# Fitting an antibody to a halobacterial output domain

An aspartate sits on a loop of the halobacterial output domain-containing protein, a target from Halobacteria, just ahead of a short helical stretch. Our binder, an antibody Fv, covers this aspartate and a neighbouring helix. Every structure and binding outcome here comes from computer prediction, not from experiment.

Target sequence: MTFNRETGTYWAEFDGCALQPAVAVVYAVAEASQTDPLSLPPLQSVLDAEALNALVETNKNSQSQTDITVSFEYADHHVVLKEHGRIVITPPSAENR

Starting Fv: VH: EVQLAESGGGLVQPGGSLRLSCAASGFTLSSYNMHWVRQVTGNGLEWVSTISRYGNTYYSDSVKGRFTVSRENAKNALFLQINGLRAGDTAVYYCARTYGFLSFYIDLWGRGTLVTVSS VL: DIQMTQSPSSLSASLGDRVTITCRASQTVLLPVNWYQQKPGKAPKLLIYGNSRLEIGVPSRFSGSGSGTDFTLTISSLQPEDFATYYCQQSLFGLLLTFGQGTRLEIK

A model of the two together, with the target as the first chain:
Amino acid sequence: MTFNRETGTYWAEFDGCALQPAVAVVYAVAEASQTDPLSLPPLQSVLDAEALNALVETNKNSQSQTDITVSFEYADHHVVLKEHGRIVITPPSAENR
Amino acid sequence: EVQLAESGGGLVQPGGSLRLSCAASGFTLSSYNMHWVRQVTGNGLEWVSTISRYGNTYYSDSVKGRFTVSRENAKNALFLQINGLRAGDTAVYYCARTYGFLSFYIDLWGRGTLVTVSS
Amino acid sequence: DIQMTQSPSSLSASLGDRVTITCRASQTVLLPVNWYQQKPGKAPKLLIYGNSRLEIGVPSRFSGSGSGTDFTLTISSLQPEDFATYYCQQSLFGLLLTFGQGTRLEIK
């Protein structure tokens, strides 16, 4: 996972064949937060994790030229899940803490 | 160069206590999730405890409340305080390091230290 | 808690045989499964990580596969040095670990 200083965002990529998107999101946010994944609130508390996994699975198997992006708030981070297993995480600003 | 070395095993009476140590060399121990895994002679591997790189601790149900994992970063060492020992705790105790992104495999084991709880 | 059940618990096979060891999880495993080899009197050694990837120095006769709840370790042509006990392992984010009970492989 890398940090982009120009945007203030964390970037991660995961292999969707080996890992469910909901699991990858929890791990990526934990890394951005510098804490254990088990210390975060359940992802299910903010969205349907199975629906997220199913949406990404459907999009990956589609021959569609339309890229689907999913965004949501989780553990005080803005999360953007993009095509090809890319996750972009915007941490909370110091002023909003 | 990179290795783990356990010590502190021995013979102890039921209800007794031991403090196991694991010295790490060739790497910074606090950069990794570190584990204790035990093995009863002739039996399989059993996870005992974890201390995460962020300092949080986790225990198997069989040892929860009796065992305490800790680390001392200045000594680059992992510890396991084992109290209220029972016959079922007789085992070789390994310290272990997990490595890898999202696979979380153990890439480094110590040689183990034997704990024997007399009947 | 996820339980990992290996099958068989022990196995006798001849040199050159193809050997398959299975590992079944009590529920879908969220992270990849790893495999270890342990010889008598020695600490375990990593063989396979990420379901199917070979650790450096592991002979190509070893392979791993599987997903969900069913995972396999295969030795395509058994050699004398493959006499050992084999364990599968899963984890929850590298924090809570679970091992299979082990499969002891004896060479006739």
């Amino acid at each position: 996972m890398t940090f982009n200083r120009e945007t203030g965002t964390y970037w991660a990529e995961f292999d969707g064949c080996a890992l469910q998107p909901a699991v990858a999101v929890v791990y990526a946010v934990a890394e951005a937060s510098q804490t254990d994944p088990l210390s975060l609130p359940p992802l299910q508390s903010v969205l349907d994790a199975e629906a997220l996994n199913a949406l990404v699975e459907t999009n990956k198997n589609s021959q569609s030229q339309t890229d689907i992006t999913v965004s949501f708030e989780y553990a005080d981070h803005h999360v953007v899940l993009k095509e090809h297993g890319r996750i972009v995480i915007t941490p909370p600003s110091a002023e909003n803490r | 160069e990179v290795q783990l070395a356990e010590s502190g095993g021995g013979l102890v009476q039921p209800g007794g206590s031991l403090r196991l140590s694991c010295a790490a060399s060739g790497f910074t121990l606090s950069s990794y999730n570190m584990h204790w895994v035990r093995q009863v002679t002739g039996n399989g591997l059993e996870w005992v405890s974890t201390i995460s790189r962020y300092g949080n601790t986790y225990y198997s149900d069989s040892v929860k409340g009796r065992f305490t994992v800790s680390r001392e970063n200045a000594k680059n060492a992992l510890f396991l305080q084992i109290n209220g020992l029972r016959a079922g705790d007789t085992a070789v105790y390994y310290c272990a390091r997990t490595y890898g992104f999202l696979s979380f495999y153990i890439d480094l084991w110590g040689r183990g230290t034997l704990v024997t709880v007399s009947s | 808690d996820i339980q990992m059940t290996q099958s068989p618990s022990s196995l006798s096979a001849s040199l050159g045989d193809r050997v398959t060891i299975t590992c079944r999880a009590s529920q879908t495993v969220l992270l990849p499964v790893n495999w270890y080899q342990q010889k008598p009197g020695k600490a375990p050694k990593l063989l396979i990580y990420g379901n199917s990837r070979l650790e450096i120095g592991v002979p190509s006769r070893f392979s791993g596969s599987g997903s969900g709840t069913d995972f396999t370790l295969t030795i395509s042509s058994l050699q004398p040095e493959d006499f050992a006990t084999y364990y599968c392992q899963q984890s929850l984010f590298g924090l809570l670990l679970t091992f299979g009970q082990g499969t002891r492989l004896e060479i006739k």

Numbering runs sequentially along each chain, and antibody residues are marked VH or VL. At the start, CDR-H2 surrounds the aspartate, target D36, while CDR-H3, CDR-L1 and CDR-L3 lie against the surface around target V23, Y27 and L38. Each mutant is made from and compared with the parent, the best design so far, and only improvements carry forward.

## CDR-H2 and CDR-L1

Q: VH S52 hydrogen-bonds to target D36, and VL L30 rests on target V23. Is VH S52E with VL L30G likely to hurt the interaction?

A: Yes, it is predicted to hurt badly. The mutant has no reliable bound structure, so its contacts are unknown. Glutamate could repel D36 and glycine gives up a hydrophobic side chain, but the two effects cannot be separated.

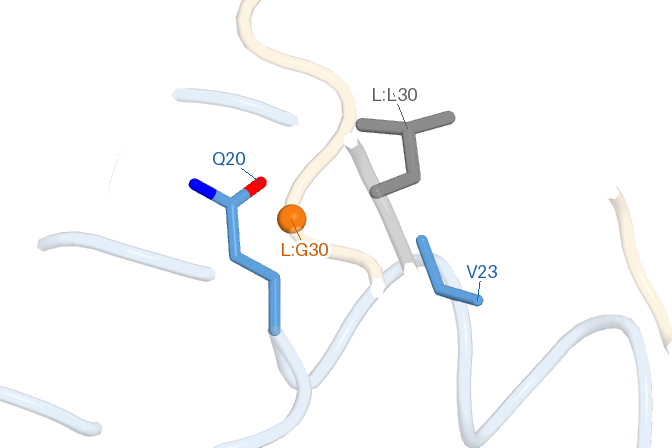
VL L30G beside target Q20 and V23, with the old side chain in gray, the new residue in orange and the target in blue. Only one of the repeated predictions is pictured each time, with dashes for its possible hydrogen bonds; the discussion ignores those that don't recur across predictions.

Q: VH Y58 hydrogen-bonds to target D36 and leans on target L38. Would Y58H strengthen the modelled grip?

A: No, it weakens the predicted grip. Histidine only grazes both residues, probably because it is too short to reach where the tyrosine ring and hydroxyl do.

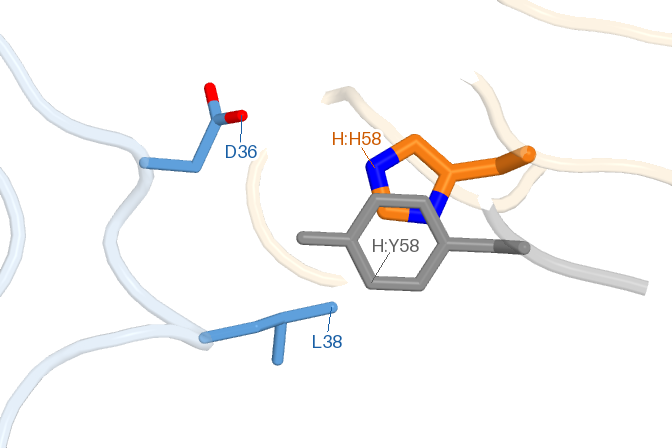
VH Y58H with target D36 and L38.

Q: VH Y54 lies along target Q34, T35 and D36. If it became leucine, in Y54L, would predicted binding suffer?

A: Yes, it would. Leucine keeps only the contact with T35. A broad, flat ring seems to cover this polar loop better than a shorter, branched side chain.

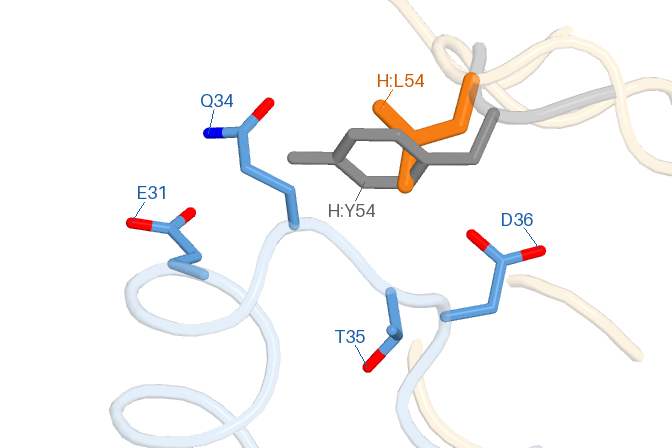
VH Y54L with target E31, Q34, T35 and D36.

## CDR-L3 and the aspartate loop

Q: VL F93 nestles among target V23, V26, Y27 and P37. Is F93Y harmful or helpful to the modelled complex?

A: Neither; it is roughly neutral, and the parent stays. Tyrosine keeps those contacts and adds target L38, while VL L30 gains target Q20 and VL L31 loses target L19. The shared ring probably does the work, with the hydroxyl merely tolerated.

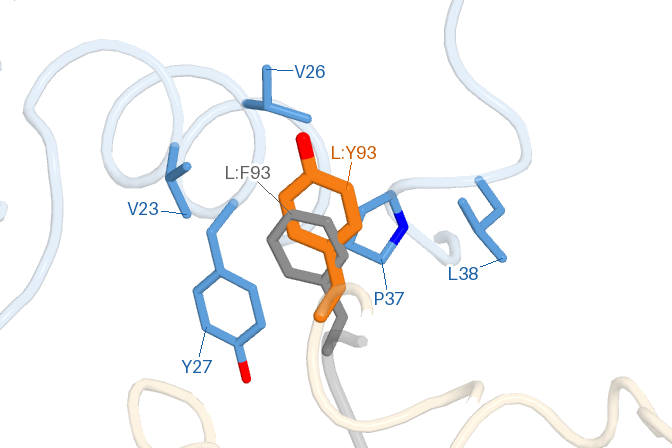
VL F93Y with target V23, V26, Y27, P37 and L38.

Q: VH N56 sits against target D36 and hydrogen-bonds to it, and VL F93 lies between target V23, V26, Y27 and P37. Is VH N56K with VL F93T a predicted improvement over the parent?

A: No, it is a step backward. The lysine bonds to target S39 instead of D36, despite its complementary charge. The threonine touches target L38 and makes a backbone hydrogen bond to Y27, but leaves V23, V26 and P37. Either replacement could be responsible.

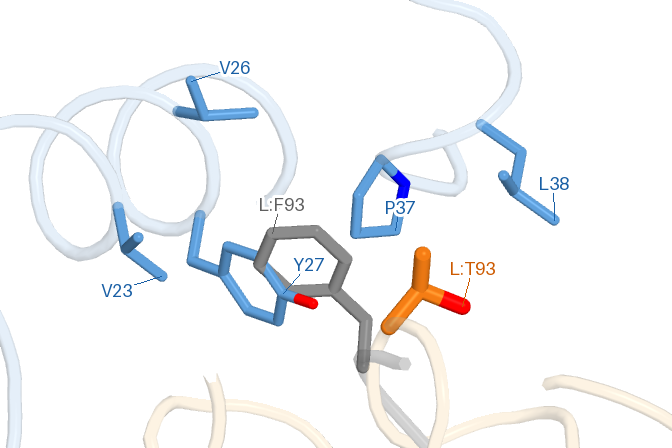
VL F93T with target V23, V26, Y27, P37 and L38.

Q: VH S52 bonds to target D36, and VL F93 covers the patch from target V23 to P37. Does modelled binding survive VH S52H with VL F93L intact?

A: No, it weakens. Histidine touches D36 without the hydrogen bond. Leucine contacts target Y27, P37 and L38, with a backbone bond to Y27, but misses V23 and V26. Both losses are plausible causes, and contacts gained elsewhere do not appear to compensate.

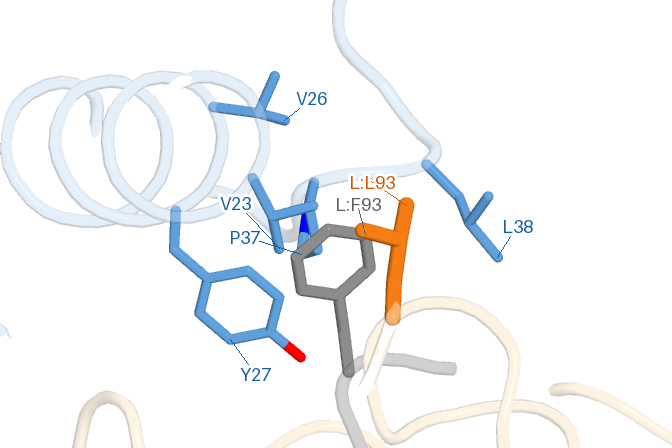
VL F93L with target V23, V26, Y27, P37 and L38.

## CDR-H2 and CDR-H3

Q: VH S52 bonds to target D36, while VH Y54 covers target Q34 through D36. Is VH S52T/Y54S likely to hurt the interaction?

A: Yes, the prediction is far worse, with no dependable binding arrangement. Serine removes the ring at 54, and threonine, though it keeps a hydroxyl, may crowd position 52 with its methyl. How the cost divides is unknown.

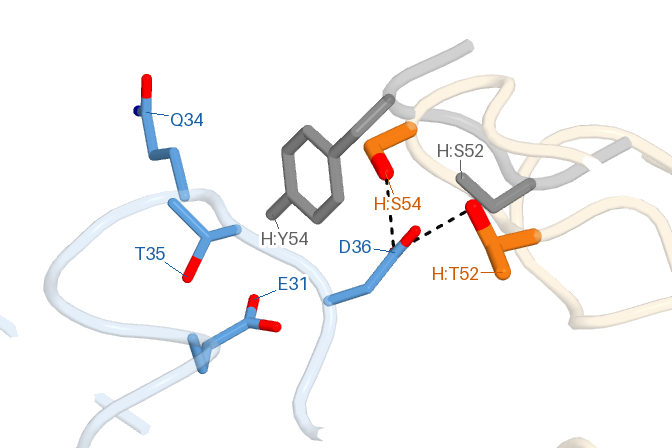
VH S52T/Y54S with target E31, Q34, T35 and D36.

Q: VH L102 touches target L19 and Y27. Would L102F strengthen the modelled grip?

A: Yes, it strengthens predicted binding and becomes the parent. Phenylalanine keeps both contacts and extends to target A12, E13, F14 and A24. It appears to fill a largely hydrophobic hollow between strand and helix that leucine only partly occupies. VL L30 also picks up target Q20, and VL L95 reaches target P37.

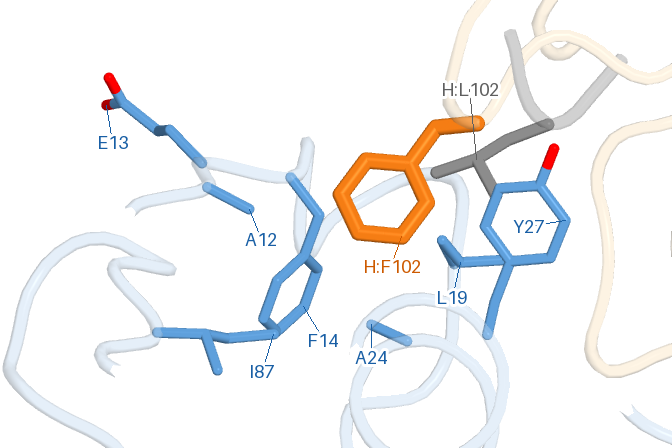
VH L102F with target A12, E13, F14, L19, A24, Y27 and I87.

Q: VH Y58 bonds to target D36 and touches target L38, and in this parent VL P32 meets target A18. With VH Y58L and VL P32A, would predicted binding suffer?

A: Yes, severely. Neither new residue keeps a lasting hold on the target, and VH F102 slips off target A12. Leucine cannot supply the hydrogen bond, which fits the Y58H result, but losing a rigid proline may also unsettle CDR-L1.

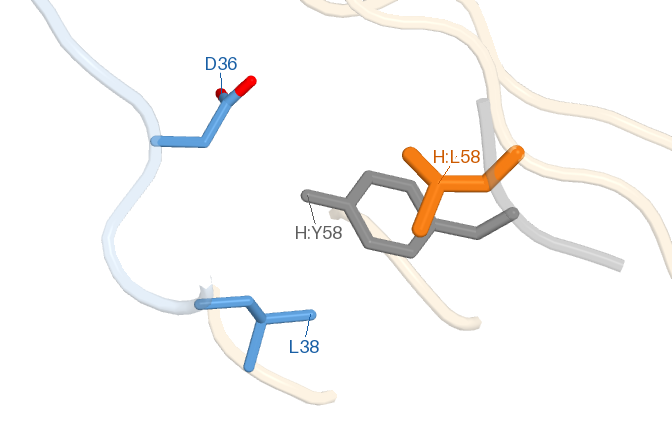
VH Y58L with target D36 and L38.

## The salt bridges and the light-chain loops

Q: VL R53 forms a salt bridge with target D15, and VL F93 now touches target V23, V26, Y27, P37 and L38. Is VL R53N/F93W harmful or helpful?

A: Harmful, by the prediction. Asparagine loses the bridge. Tryptophan keeps the same neighbours, but VH F102 loses target A12 and E13. The bigger ring may shift the whole Fv, although this pair alone cannot assign blame.

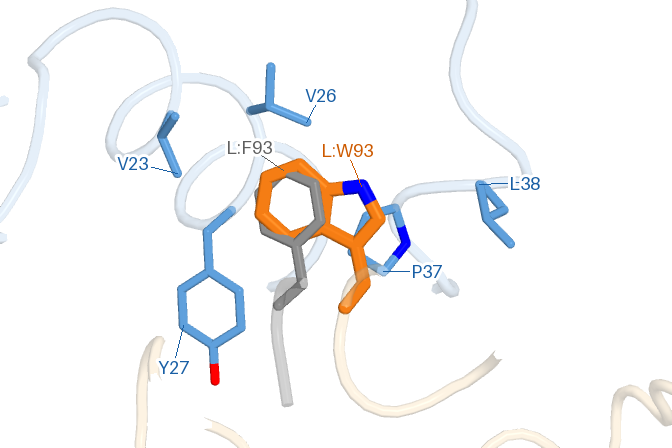
VL F93W with target V23, V26, Y27, P37 and L38.

Q: VH R53 forms a salt bridge with target E31. Is R53K a predicted improvement over the parent?

A: No, it is on par, and arginine stays. Lysine preserves the bridge, though VL L95 loses target P37. Either long, positive side chain seems to suit E31.

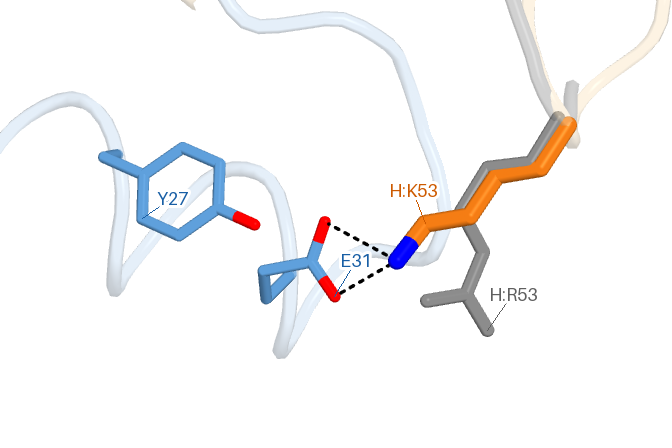
VH R53K with target Y27 and E31.

Q: VL L31 rests on target L19 and V23, and VL R53 pairs with target D15. Does modelled binding survive VL L31Y/R53N intact?

A: Yes, and it improves, making this mutant the parent. Tyrosine touches only V23 and asparagine makes no stable contact, while VL N51 gains target A18 and VL L92 leaves target L38. The contacts do not explain the gain, and neither replacement is tested alone. The D15 bridge does appear dispensable in this setting.

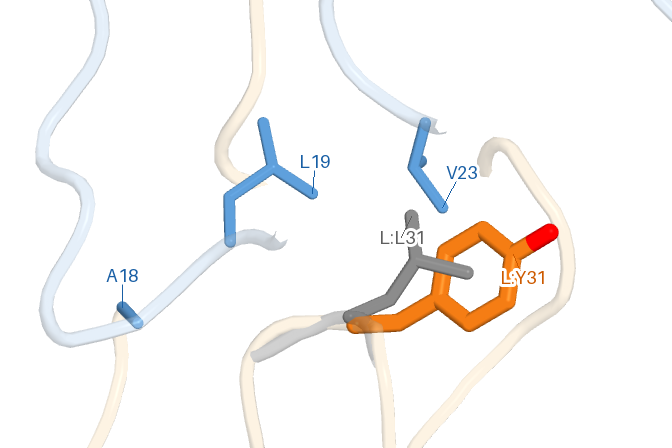
VL L31Y with target A18, L19 and V23.

Q: VL E55, in CDR-L2, has no consistent contact with the target. Is E55Q likely to hurt the interaction?

A: No, it probably stays the same, so the parent is kept. Glutamine also stays clear of the target, although VH Y54 gains target E31. Charge at VL 55 seems to matter little.

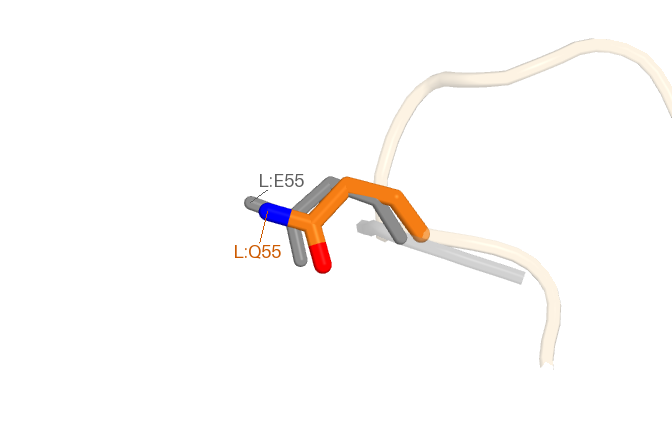
VL E55Q, with no target residue near enough to be drawn.

Q: VL L30 now touches target Q20 and V23, with a backbone-to-backbone hydrogen bond to Q20, and VL F93 spans target V23, V26, Y27, P37 and L38. Would VL L30S/F93W strengthen the modelled grip?

A: No, it weakens the predicted grip. Serine only brushes Q20 and V23, and the backbone bond is gone. Tryptophan keeps the contacts of phenylalanine, but VL L95 loses P37. A small polar residue may suit V23 poorly, though the tryptophan could equally be the cause.

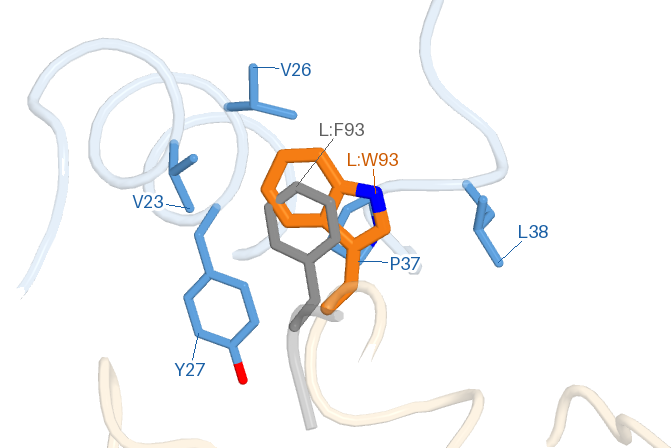
VL F93W with target V23, V26, Y27, P37 and L38.

## The heavy-chain loops and CDR-L3

Q: VH S52 offers its hydroxyl to target D36. If S52V were made, would predicted binding suffer?

A: Yes, it would. Valine touches D36 but cannot hydrogen-bond through its side chain, and VH Y54 loses its own D36 contact. With the glutamate, histidine and threonine mutants, each of which carries a second replacement, this suggests a need for a side chain both small and able to donate a hydrogen bond.

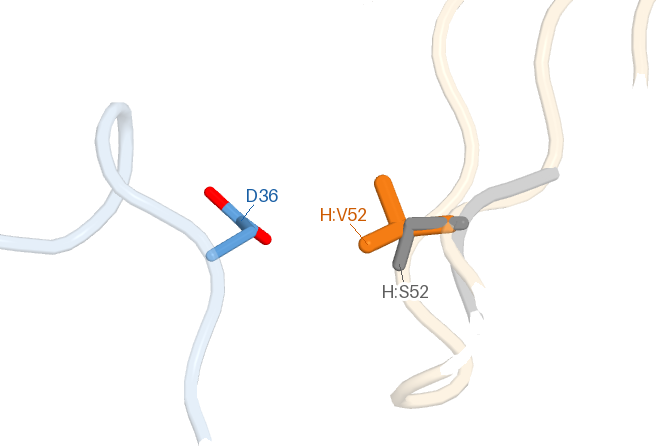
VH S52V with target D36.

Q: VH F102 sits among target A12, E13, F14, L19, A24 and Y27. Is F102V harmful or helpful to the modelled complex?

A: Harmful. Valine only skims L19, and the backbone bond between VL L30 and target Q20 disappears too. Both valine and leucine trail phenylalanine here, so filling the hollow probably matters more than hydrophobicity alone.

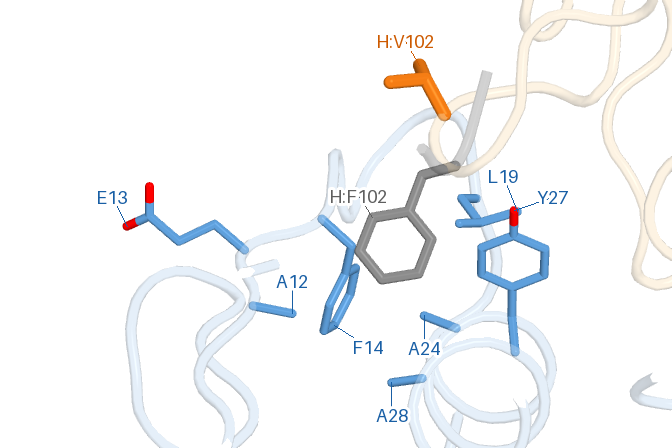
VH F102V with target A12, E13, F14, L19, A24, Y27 and A28.

Q: VH R53 pairs with target E31, and VL F93 touches target V23, V26, Y27, P37 and L38. Is VH R53K with VL F93W a predicted improvement over the parent?

A: No, it is a step backward. Both new residues keep the old contacts, but VL L30 leaves target Q20 and VH Y54 trades target D36 for E31. Since R53K alone is neutral in an earlier parent, and every F93W mutant falls behind, tryptophan is the likelier cause. Its bulk may push other loops out of place.

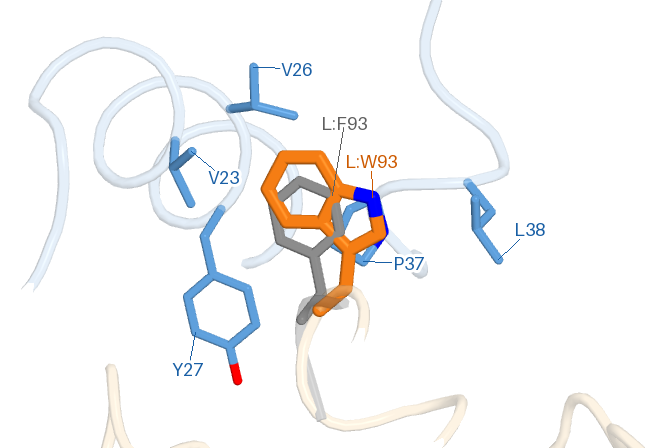
VL F93W with target V23, V26, Y27, P37 and L38.

Q: VL L92 touches target L38 in the starting design but has no regular contact in this parent. Does modelled binding survive L92E intact?

A: Yes, with no real change, and the parent stays. Glutamate just grazes L38, while VL L30 loses target V23. Position 92 probably lies far enough toward the rim to tolerate a charge.

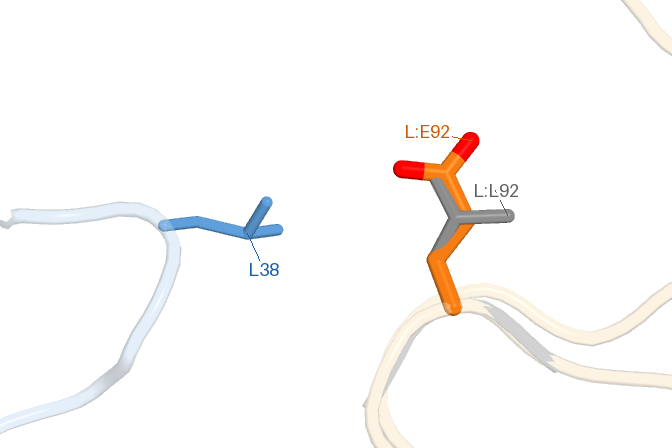
VL L92E with target L38.

## What this target wants

The best design carries VH L102F and VL L31Y/R53N. Its modelled interface is confident, and it is predicted to bind far better than the starting Fv.

Final Fv: VH: EVQLAESGGGLVQPGGSLRLSCAASGFTLSSYNMHWVRQVTGNGLEWVSTISRYGNTYYSDSVKGRFTVSRENAKNALFLQINGLRAGDTAVYYCARTYGFFSFYIDLWGRGTLVTVSS VL: DIQMTQSPSSLSASLGDRVTITCRASQTVLYPVNWYQQKPGKAPKLLIYGNSNLEIGVPSRFSGSGSGTDFTLTISSLQPEDFATYYCQQSLFGLLLTFGQGTRLEIK

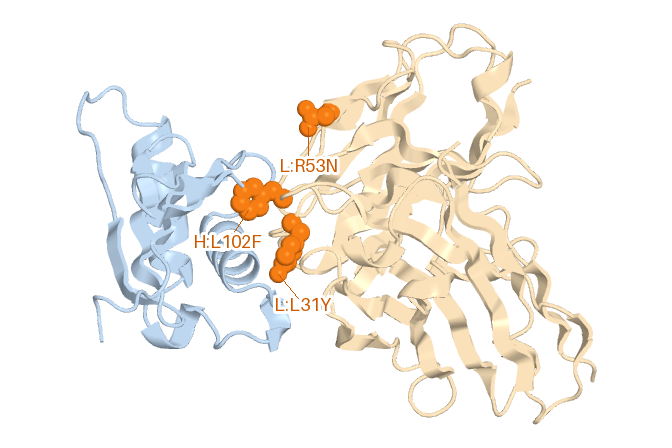
The final complex, with the target in pale blue, the Fv in pale orange and the side chains that differ from the start as orange spheres.

Around target D36, the predictions favor well-placed hydrogen-bond donors: a small serine at VH 52, a long tyrosine at VH 58 and, on less direct evidence, asparagine at VH 56. They favor keeping the ring of VH Y54 along the same loop, and accept arginine or lysine at VH 53 opposite target E31.

Around the helix bearing target Y27, they favor aromatic rings of matching size. Phenylalanine at VH 102 gives the clearest gain, and phenylalanine or tyrosine suits VL 93. VL L30 is worth keeping against target Q20 and V23, and VL Y31 and N53 are supported only as a pair. VL 55 and 92 each tolerate the change in charge tried there.

The predictions argue against giving up hydrogen bonds to D36 or shrinking the rings at VH 54, 58 and 102. They also discourage threonine, leucine and tryptophan at VL 93, although each is seen only alongside another replacement.